User: The target is a DUF4760 domain-containing protein from Alteromonadales.

Target sequence: MTKFEIAITTLFTGFVIGQTTDFIKYKWQISRQKKALKSEIKSIQSDFSEKAERIKQVASELTRFHIGFSVPGKISTHIFEKCYPEVAPYLSENERKSIITIYNHVQHFNDEVAKEDRTTLEQAQRSLVKMYSQVVFGYDTASHFLENGGDKLFLQETDKIDRINDEIQKFANSWLL

Starting minibinder: MTKRERLEELLAIIRAEDNPYLSGMINAVRDQADDEETAEEALRIFRKRLAAGKLKLSKETIERLRAKLEAN

Computed backbone of the complex, before any changes:
Amino acid sequence: MTKFEIAITTLFTGFVIGQTTDFIKYKWQISRQKKALKSEIKSIQSDFSEKAERIKQVASELTRFHIGFSVPGKISTHIFEKCYPEVAPYLSENERKSIITIYNHVQHFNDEVAKEDRTTLEQAQRSLVKMYSQVVFGYDTASHFLENGGDKLFLQETDKIDRINDEIQKFANSWLL
Amino acid sequence: MTKRERLEELLAIIRAEDNPYLSGMINAVRDQADDEETAEEALRIFRKRLAAGKLKLSKETIERLRAKLEAN
């Protein structure tokens, strides 16, 4: 090989190695972000369970003592906000739907927590039922996603949905009447 | 009319019942049924449950849902 051919081959080889390295680093970054997102969803699953118990406690206090209640704390979504836009193109359609549903339950719960229209007993009771509905559906949607990896949508689990609707109905009838 | 639009019409009828325990279910169905294939599956499940009498809604709301489904 001439000195010129060696130089051109060396430059081309360096370009190819650089492009390959950048591609591997990018794919590794996406993989790390997917893991972080799944880890946050596990934390959110636990948060939903804790919020459900807190809501039941608050409803009991409201019913027994006819006094105000402490609003539950919000649930954090920092990893979703930071990572989801970059990860979304590399998720399956069912994974995207499942993740969005989980975080929308968080958002609806947080929105209800932030409301200031709980000045009457009826308003407080309606707010508690809305919060409970979001965290119970959120818990089971998160659990289904974590168990099934997005292979099936939770809306297809009609027996579980029936159980959840019955549980929410029992809560509403037990605590608000 | 698209399947998503039909689904939104049914959900609007349910939402008009103004029952706070329904909010989680409504949001879950709407968020997951965001394309035509999934909306069709949601409509199929909804029709089946309505026919089986498994929807815990007022008689008026159930009648409105049946009428809407027969029209479409």
């Amino acid at each position: 090989m001439t000195k010129f051919e060696i130089a051109i081959t060396t430059l081309f080889t360096g370009f190819v190695i650089g492009q390959t390295t950048d591609f591997i680093k990018y794919k590794w970054q996406i993989s790390r972000q997917k893991k972080a997102l799944k880890s946050e969803i596990k934390s959110i699953q636990s948060d939903f369970s804790e919020k459900a118990e807190r809501i039941k406690q608050v409803a009991s206090e409201l019913t027994r003592f006819h006094i105000g209640f402490s609003v539950p704390g919000k649930i954090s979504t920092h990893i979703f906000e930071k990572c989801y836009p970059e990860v979304a193109p590399y998720l399956s359609e069912n994974e995207r739907k499942s993740i969005i549903t989980i975080y929308n339950h968080v958002q609806h719960f947080n929105d209800e927590v932030a409301k200031e229209d709980r000045t009457t007993l009826e308003q407080a009771q309606r707010s508690l039922v809305k919060m409970y509905s979001q965290v119970v559906f959120g818990y089971d949607t998160a659990s289904h996603f974590l168990e099934n990896g997005g292979d099936k949508l939770f809306l297809q689990e009609t027996d579980k949905i029936d159980r959840i609707n019955d549980e929410i109905q029992k809560f509403a009838n037990s605590w608000l009447l | 009319m698209t399947k998503r639009e039909r689904l939104e019409e049914l959900l609007a009828i349910i939402r008009a019942e103004d029952n706070p325990y329904l909010s989680g279910m409504i949001n879950a169905v709407r968020d997951q049924a965001d394309d035509e294939e999934t909306a069709e599956e949601a409509l199929r499940i909804f029709r089946k449950r309505l026919a089986a009498g498994k929807l815990k809604l007022s008689k008026e709301t159930i009648e409105r849902l049946r009428a809407k489904l027969e029209a479409n």

Model: All structures and binding outcomes here come from computed models of the complex, not from measurements.

User: Does Y21T/D31H weaken or strengthen predicted binding?

Model: It weakens it. In the binder's second helix, Tyr21 lies against the target's Ile168 and Gln169, while Asp31 touches target Thr101 and hydrogen-bonds to Asn104. The mutant cannot be placed reliably. Losing the aromatic ring may matter, but either replacement could be responsible.

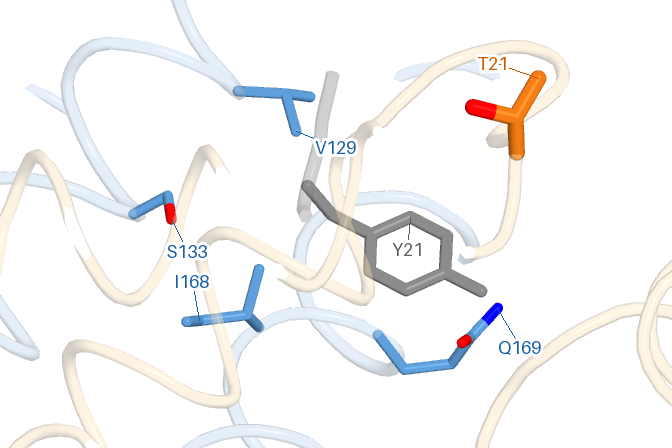
Y21T overlaid on the earlier pose near target Ile168 and Gln169, with the old side chain gray, the new one orange and target residues blue. Here and below, any dashes link polar atoms that lie close in one sampled model; some don't hold up in repeat predictions, and the text doesn't count them.

User: True or false: Q32I strengthens binding.

Model: False; predicted binding gets weaker. Binder Gln32, also in helix two, rests against target Thr101 and Leu155 and hydrogen-bonds to the backbone of Phe154 and Leu155. Isoleucine's side chain cannot form those bonds, which may explain why no convincing complex emerges.

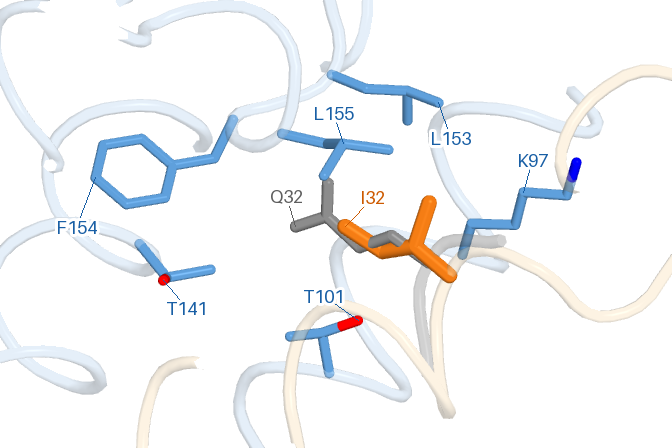
Q32I beside target Thr101, Phe154 and Leu155.

User: Would L22V/D35K disrupt binding?

Model: No, predicted binding looks undisturbed, though the mutant's placement is uncertain. Binder Leu22 has no consistent target contact. Its loop residue Asp35 forms a salt bridge with target Lys97 but sits near the negative Glu93, so lysine might simply exchange which neighbor attracts and which repels. The starting design stays.

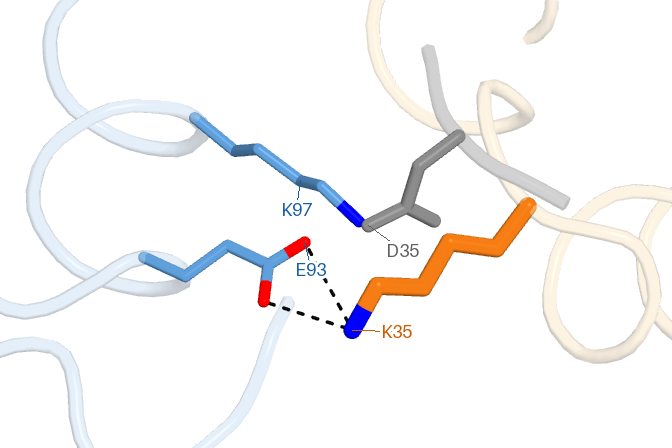
D35K near target Glu93 and Lys97.

User: Does Q32G help or hurt?

Model: It is predicted to hurt, leaving no dependable binding arrangement. Glycine removes the side chain that reaches the target's backbone and can also loosen a helix. Together with the isoleucine result, this suggests that the site favors glutamine's reach and polar tip.

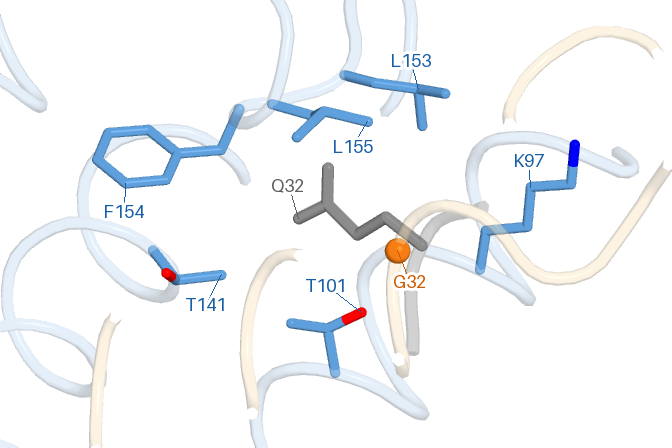
Q32G near target Thr101, Phe154 and Leu155.

User: What happens when the binder carries D18Y?

Model: Predicted binding deteriorates. Asp18, in the loop before the binder's second helix, holds target Arg126 through a salt bridge and a backbone hydrogen bond. Tyrosine adds bulk and removes the charge, either of which could matter, and the model cannot settle on a complex.

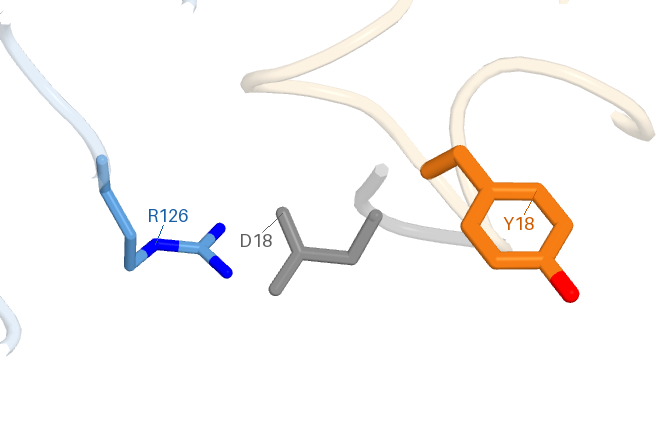
D18Y overlaid on the earlier pose beside target Arg126.

User: With Q32G/D35N, would the complex be more or less stable?

Model: Less stable in the prediction, with an unreliable geometry. Asparagine at binder position 35 gives up the charge that pairs with target Lys97. However, Q32G is unfavorable by itself, so little can be concluded about D35N.

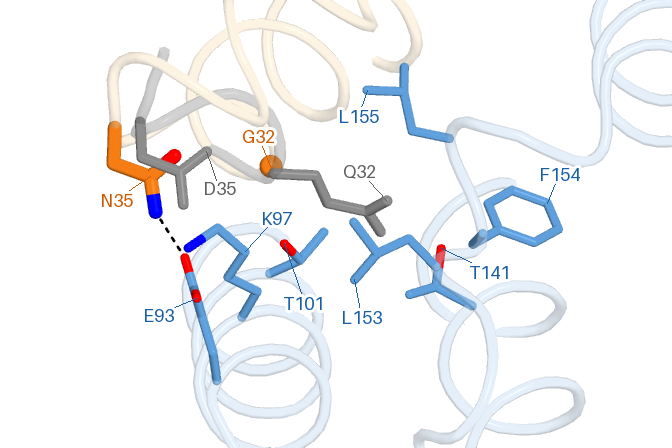
Q32G/D35N with target Glu93, Lys97, Thr101 and Leu155.

User: Does I45Y weaken or strengthen binding?

Model: It strengthens predicted binding and gives the best design so far. Ile45, in the binder's third helix, touches target Leu155 and Thr158. Tyr45 instead lies against Thr158 and Ile161 and hydrogen-bonds to Asp162. A ring with a hydroxyl tip seems suited to this partly greasy, partly polar patch. Elsewhere, binder Val29 picks up target Leu155, while binder Lys56 loses its salt bridge to target Asp166.

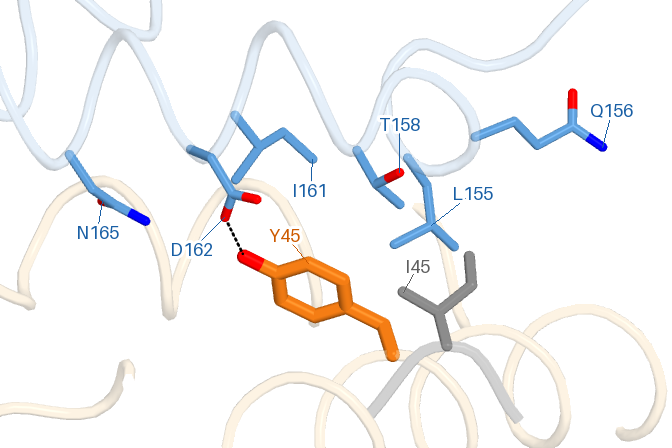
I45Y among target Leu155, Thr158, Ile161 and Asp162.

User: True or false: adding P20V/D34N strengthens binding.

Model: False; predicted binding is essentially unchanged, and the pair is not kept. Valine at binder position 20 covers target Arg126, Val129 and Lys130, just as proline does. In the binder's loop, Asn34 trades Asp34's salt bridge to target Lys97 for a hydrogen bond but escapes the like charge of Glu93. Those effects may cancel.

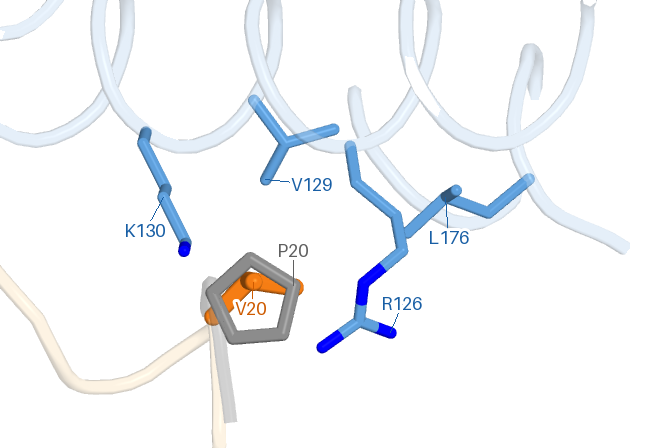
P20V against target Arg126, Val129 and Lys130.

User: Would Y21P/G24R disrupt binding?

Model: Yes, predicted binding is severely disrupted, and no trustworthy complex forms. Proline removes the binder ring that meets target Ile168 and Gln169. Binder Gly24 is close enough to target Ser133 for a backbone hydrogen bond, so arginine may not fit. The two effects cannot be separated.

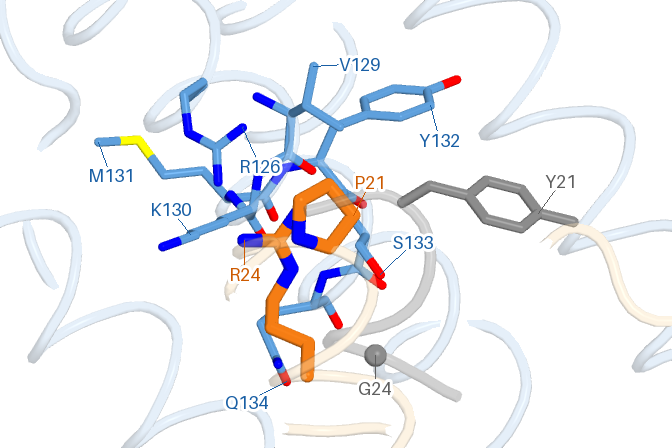
Y21P/G24R overlaid on the earlier pose near target Val129, Lys130, Ser133 and Gln134.

User: Does D18E/A33I help or hurt?

Model: It hurts predicted binding and leaves the binder's position in doubt. Binder Asp18 now pairs with both Arg126 and Lys130 of the target, and glutamate keeps the charge but extends it farther. Binder Ala33, in a loop, only grazes target Leu155. Either the longer acid or the bulkier isoleucine could be at fault.

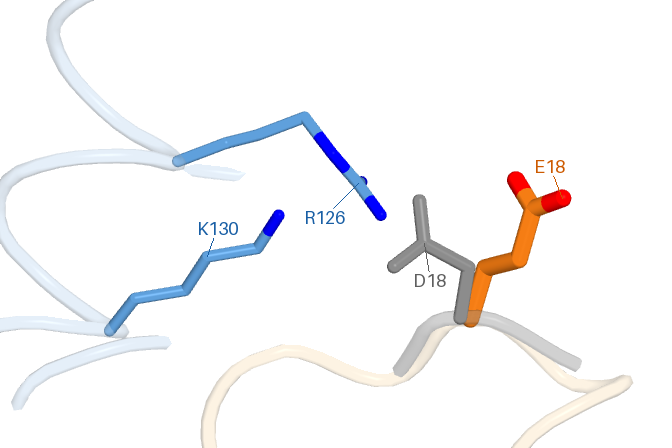
D18E near target Arg126 and Lys130.

User: What happens with D35E?

Model: Predicted binding stays level, so the replacement is not adopted. Like aspartate, binder Glu35 forms a salt bridge with target Lys97 while remaining close to Glu93. This loop position appears to tolerate the extra length.

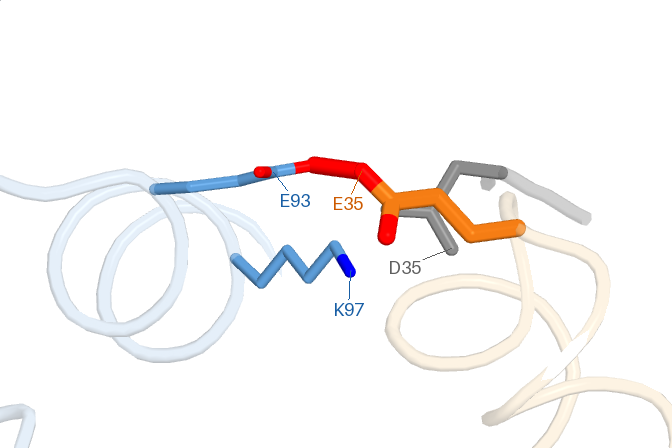
D35E beside target Glu93 and Lys97.

User: Would N27R make the complex more or less stable?

Model: It is modelled as about equally stable. Asn27, in the binder's second helix, touches target His108 and hydrogen-bonds to it. Arginine does the same, with no apparent benefit from its charge or length, so Asn27 stays.

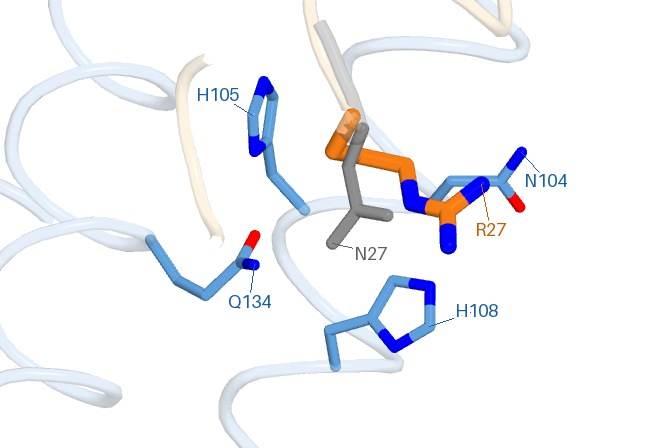
N27R near target Asn104, His105 and His108.

User: Does S23D/M25W weaken or strengthen binding?

Model: It greatly strengthens predicted binding, making this mutant the best design so far. Both replacements lie in the binder's second helix. Ser23 hydrogen-bonds to target Gln134, whereas Asp23 only brushes Lys130, Ser133 and Gln134. Trp25 keeps methionine's partners, target Phe137 and Asn165, and its broad ring may cover them better. Binder Arg49 also gains a salt bridge to target Asp166. These contacts do not fully explain so large a gain, and neither replacement can be credited alone.

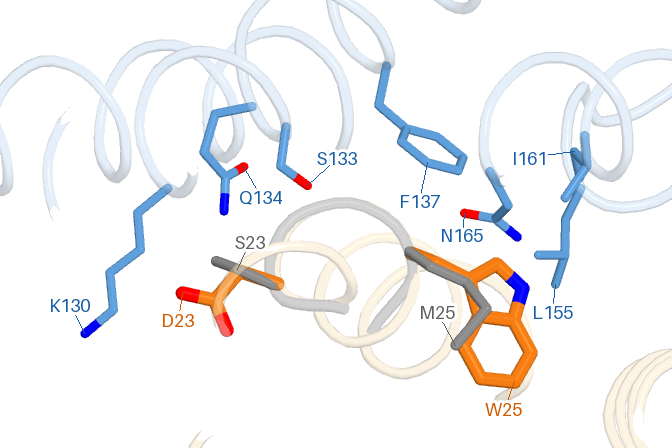
S23D/M25W with target Lys130, Gln134, Phe137 and Asn165.

User: True or false: K56F strengthens binding.

Model: False; predicted binding hardly changes, and lysine stays. Lys56, in a binder loop, now simply rests against target Gln169. Phenylalanine does likewise, suggesting that this contact needs no particular charge.

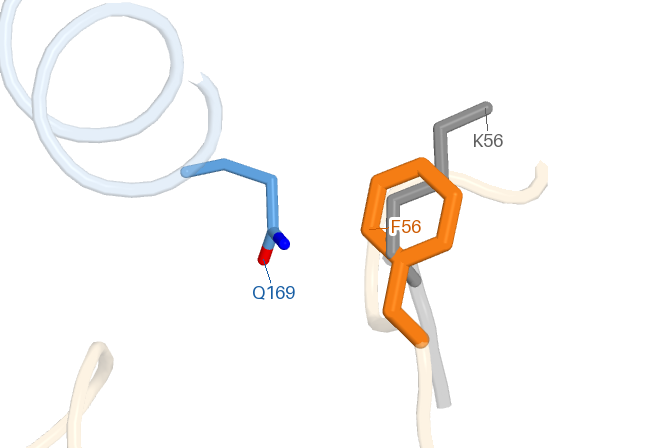
K56F beside target Gln169.

User: Would N19V/A28T disrupt binding?

Model: No, it enhances predicted binding, and both replacements are kept. Binder loop position 19 has no lasting target contact as either asparagine or valine. In helix two, Ala28 only skims target Thr101, His105, Phe137 and Leu155, whereas Thr28 hydrogen-bonds to His105. Binder Gln32 also gains a hydrogen bond to target Thr101, while binder Tyr21 loses one to target Gln169 but reaches Ala172. The threonine hydroxyl is a plausible contributor, although an indirect effect of Val19 remains possible.

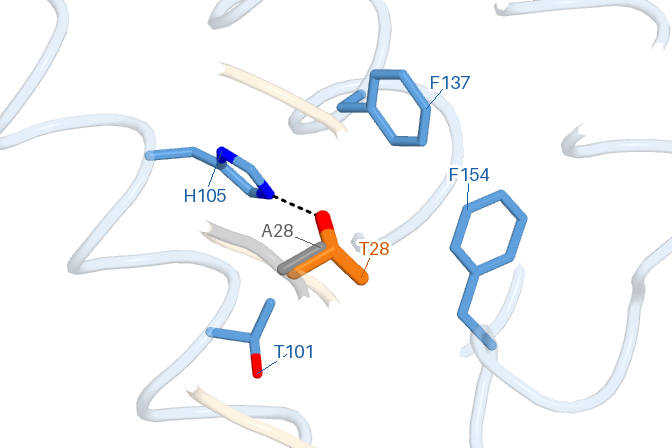
A28T among target Thr101, His105 and Phe137.

User: Which design is best overall, and what does this target want?

Model: The best carries N19V/S23D/M25W/A28T/I45Y. It is predicted to bind far better than the start, with a confidently modelled interface.

Its sequence is: MTKRERLEELLAIIRAEDVPYLDGWINTVRDQADDEETAEEALRYFRKRLAAGKLKLSKETIERLRAKLEAN

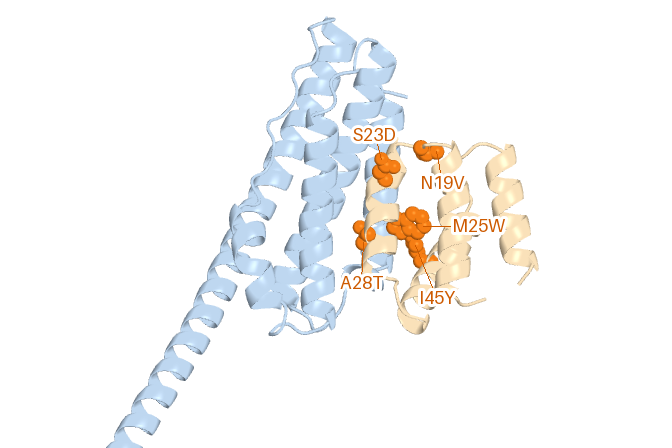
The final complex, with the target pale blue, the binder pale orange and the changed side chains as orange spheres.

The predictions favor an interface centered on the binder's second helix, with aromatic residues at two sites: Tyr21 against target Ile168, Gln169 and Ala172, and Trp25 against target Phe137 and Asn165. Along that helix, they favor tiny Gly24 beside target Ser133, Thr28 bonding to target His105, and Gln32 reaching the target's backbone at Leu155. Support for positions 21, 24, 25 and 28 comes only from paired replacements.

On the third helix, they favor Tyr45, which combines packing with hydrogen bonds to target Asp162 and Asn165. Charges are complementary too: binder Asp18 meets target Arg126 and Lys130, while binder Arg49 and Lys54 meet target Asp162 and Asp166.

Binder positions 20, 27, 34, 35 and 56 appear tolerant of the replacements tried. The predictions argue against isoleucine or glycine at 32, tyrosine at 18 and, less cleanly, removing the ring at 21 or crowding position 24.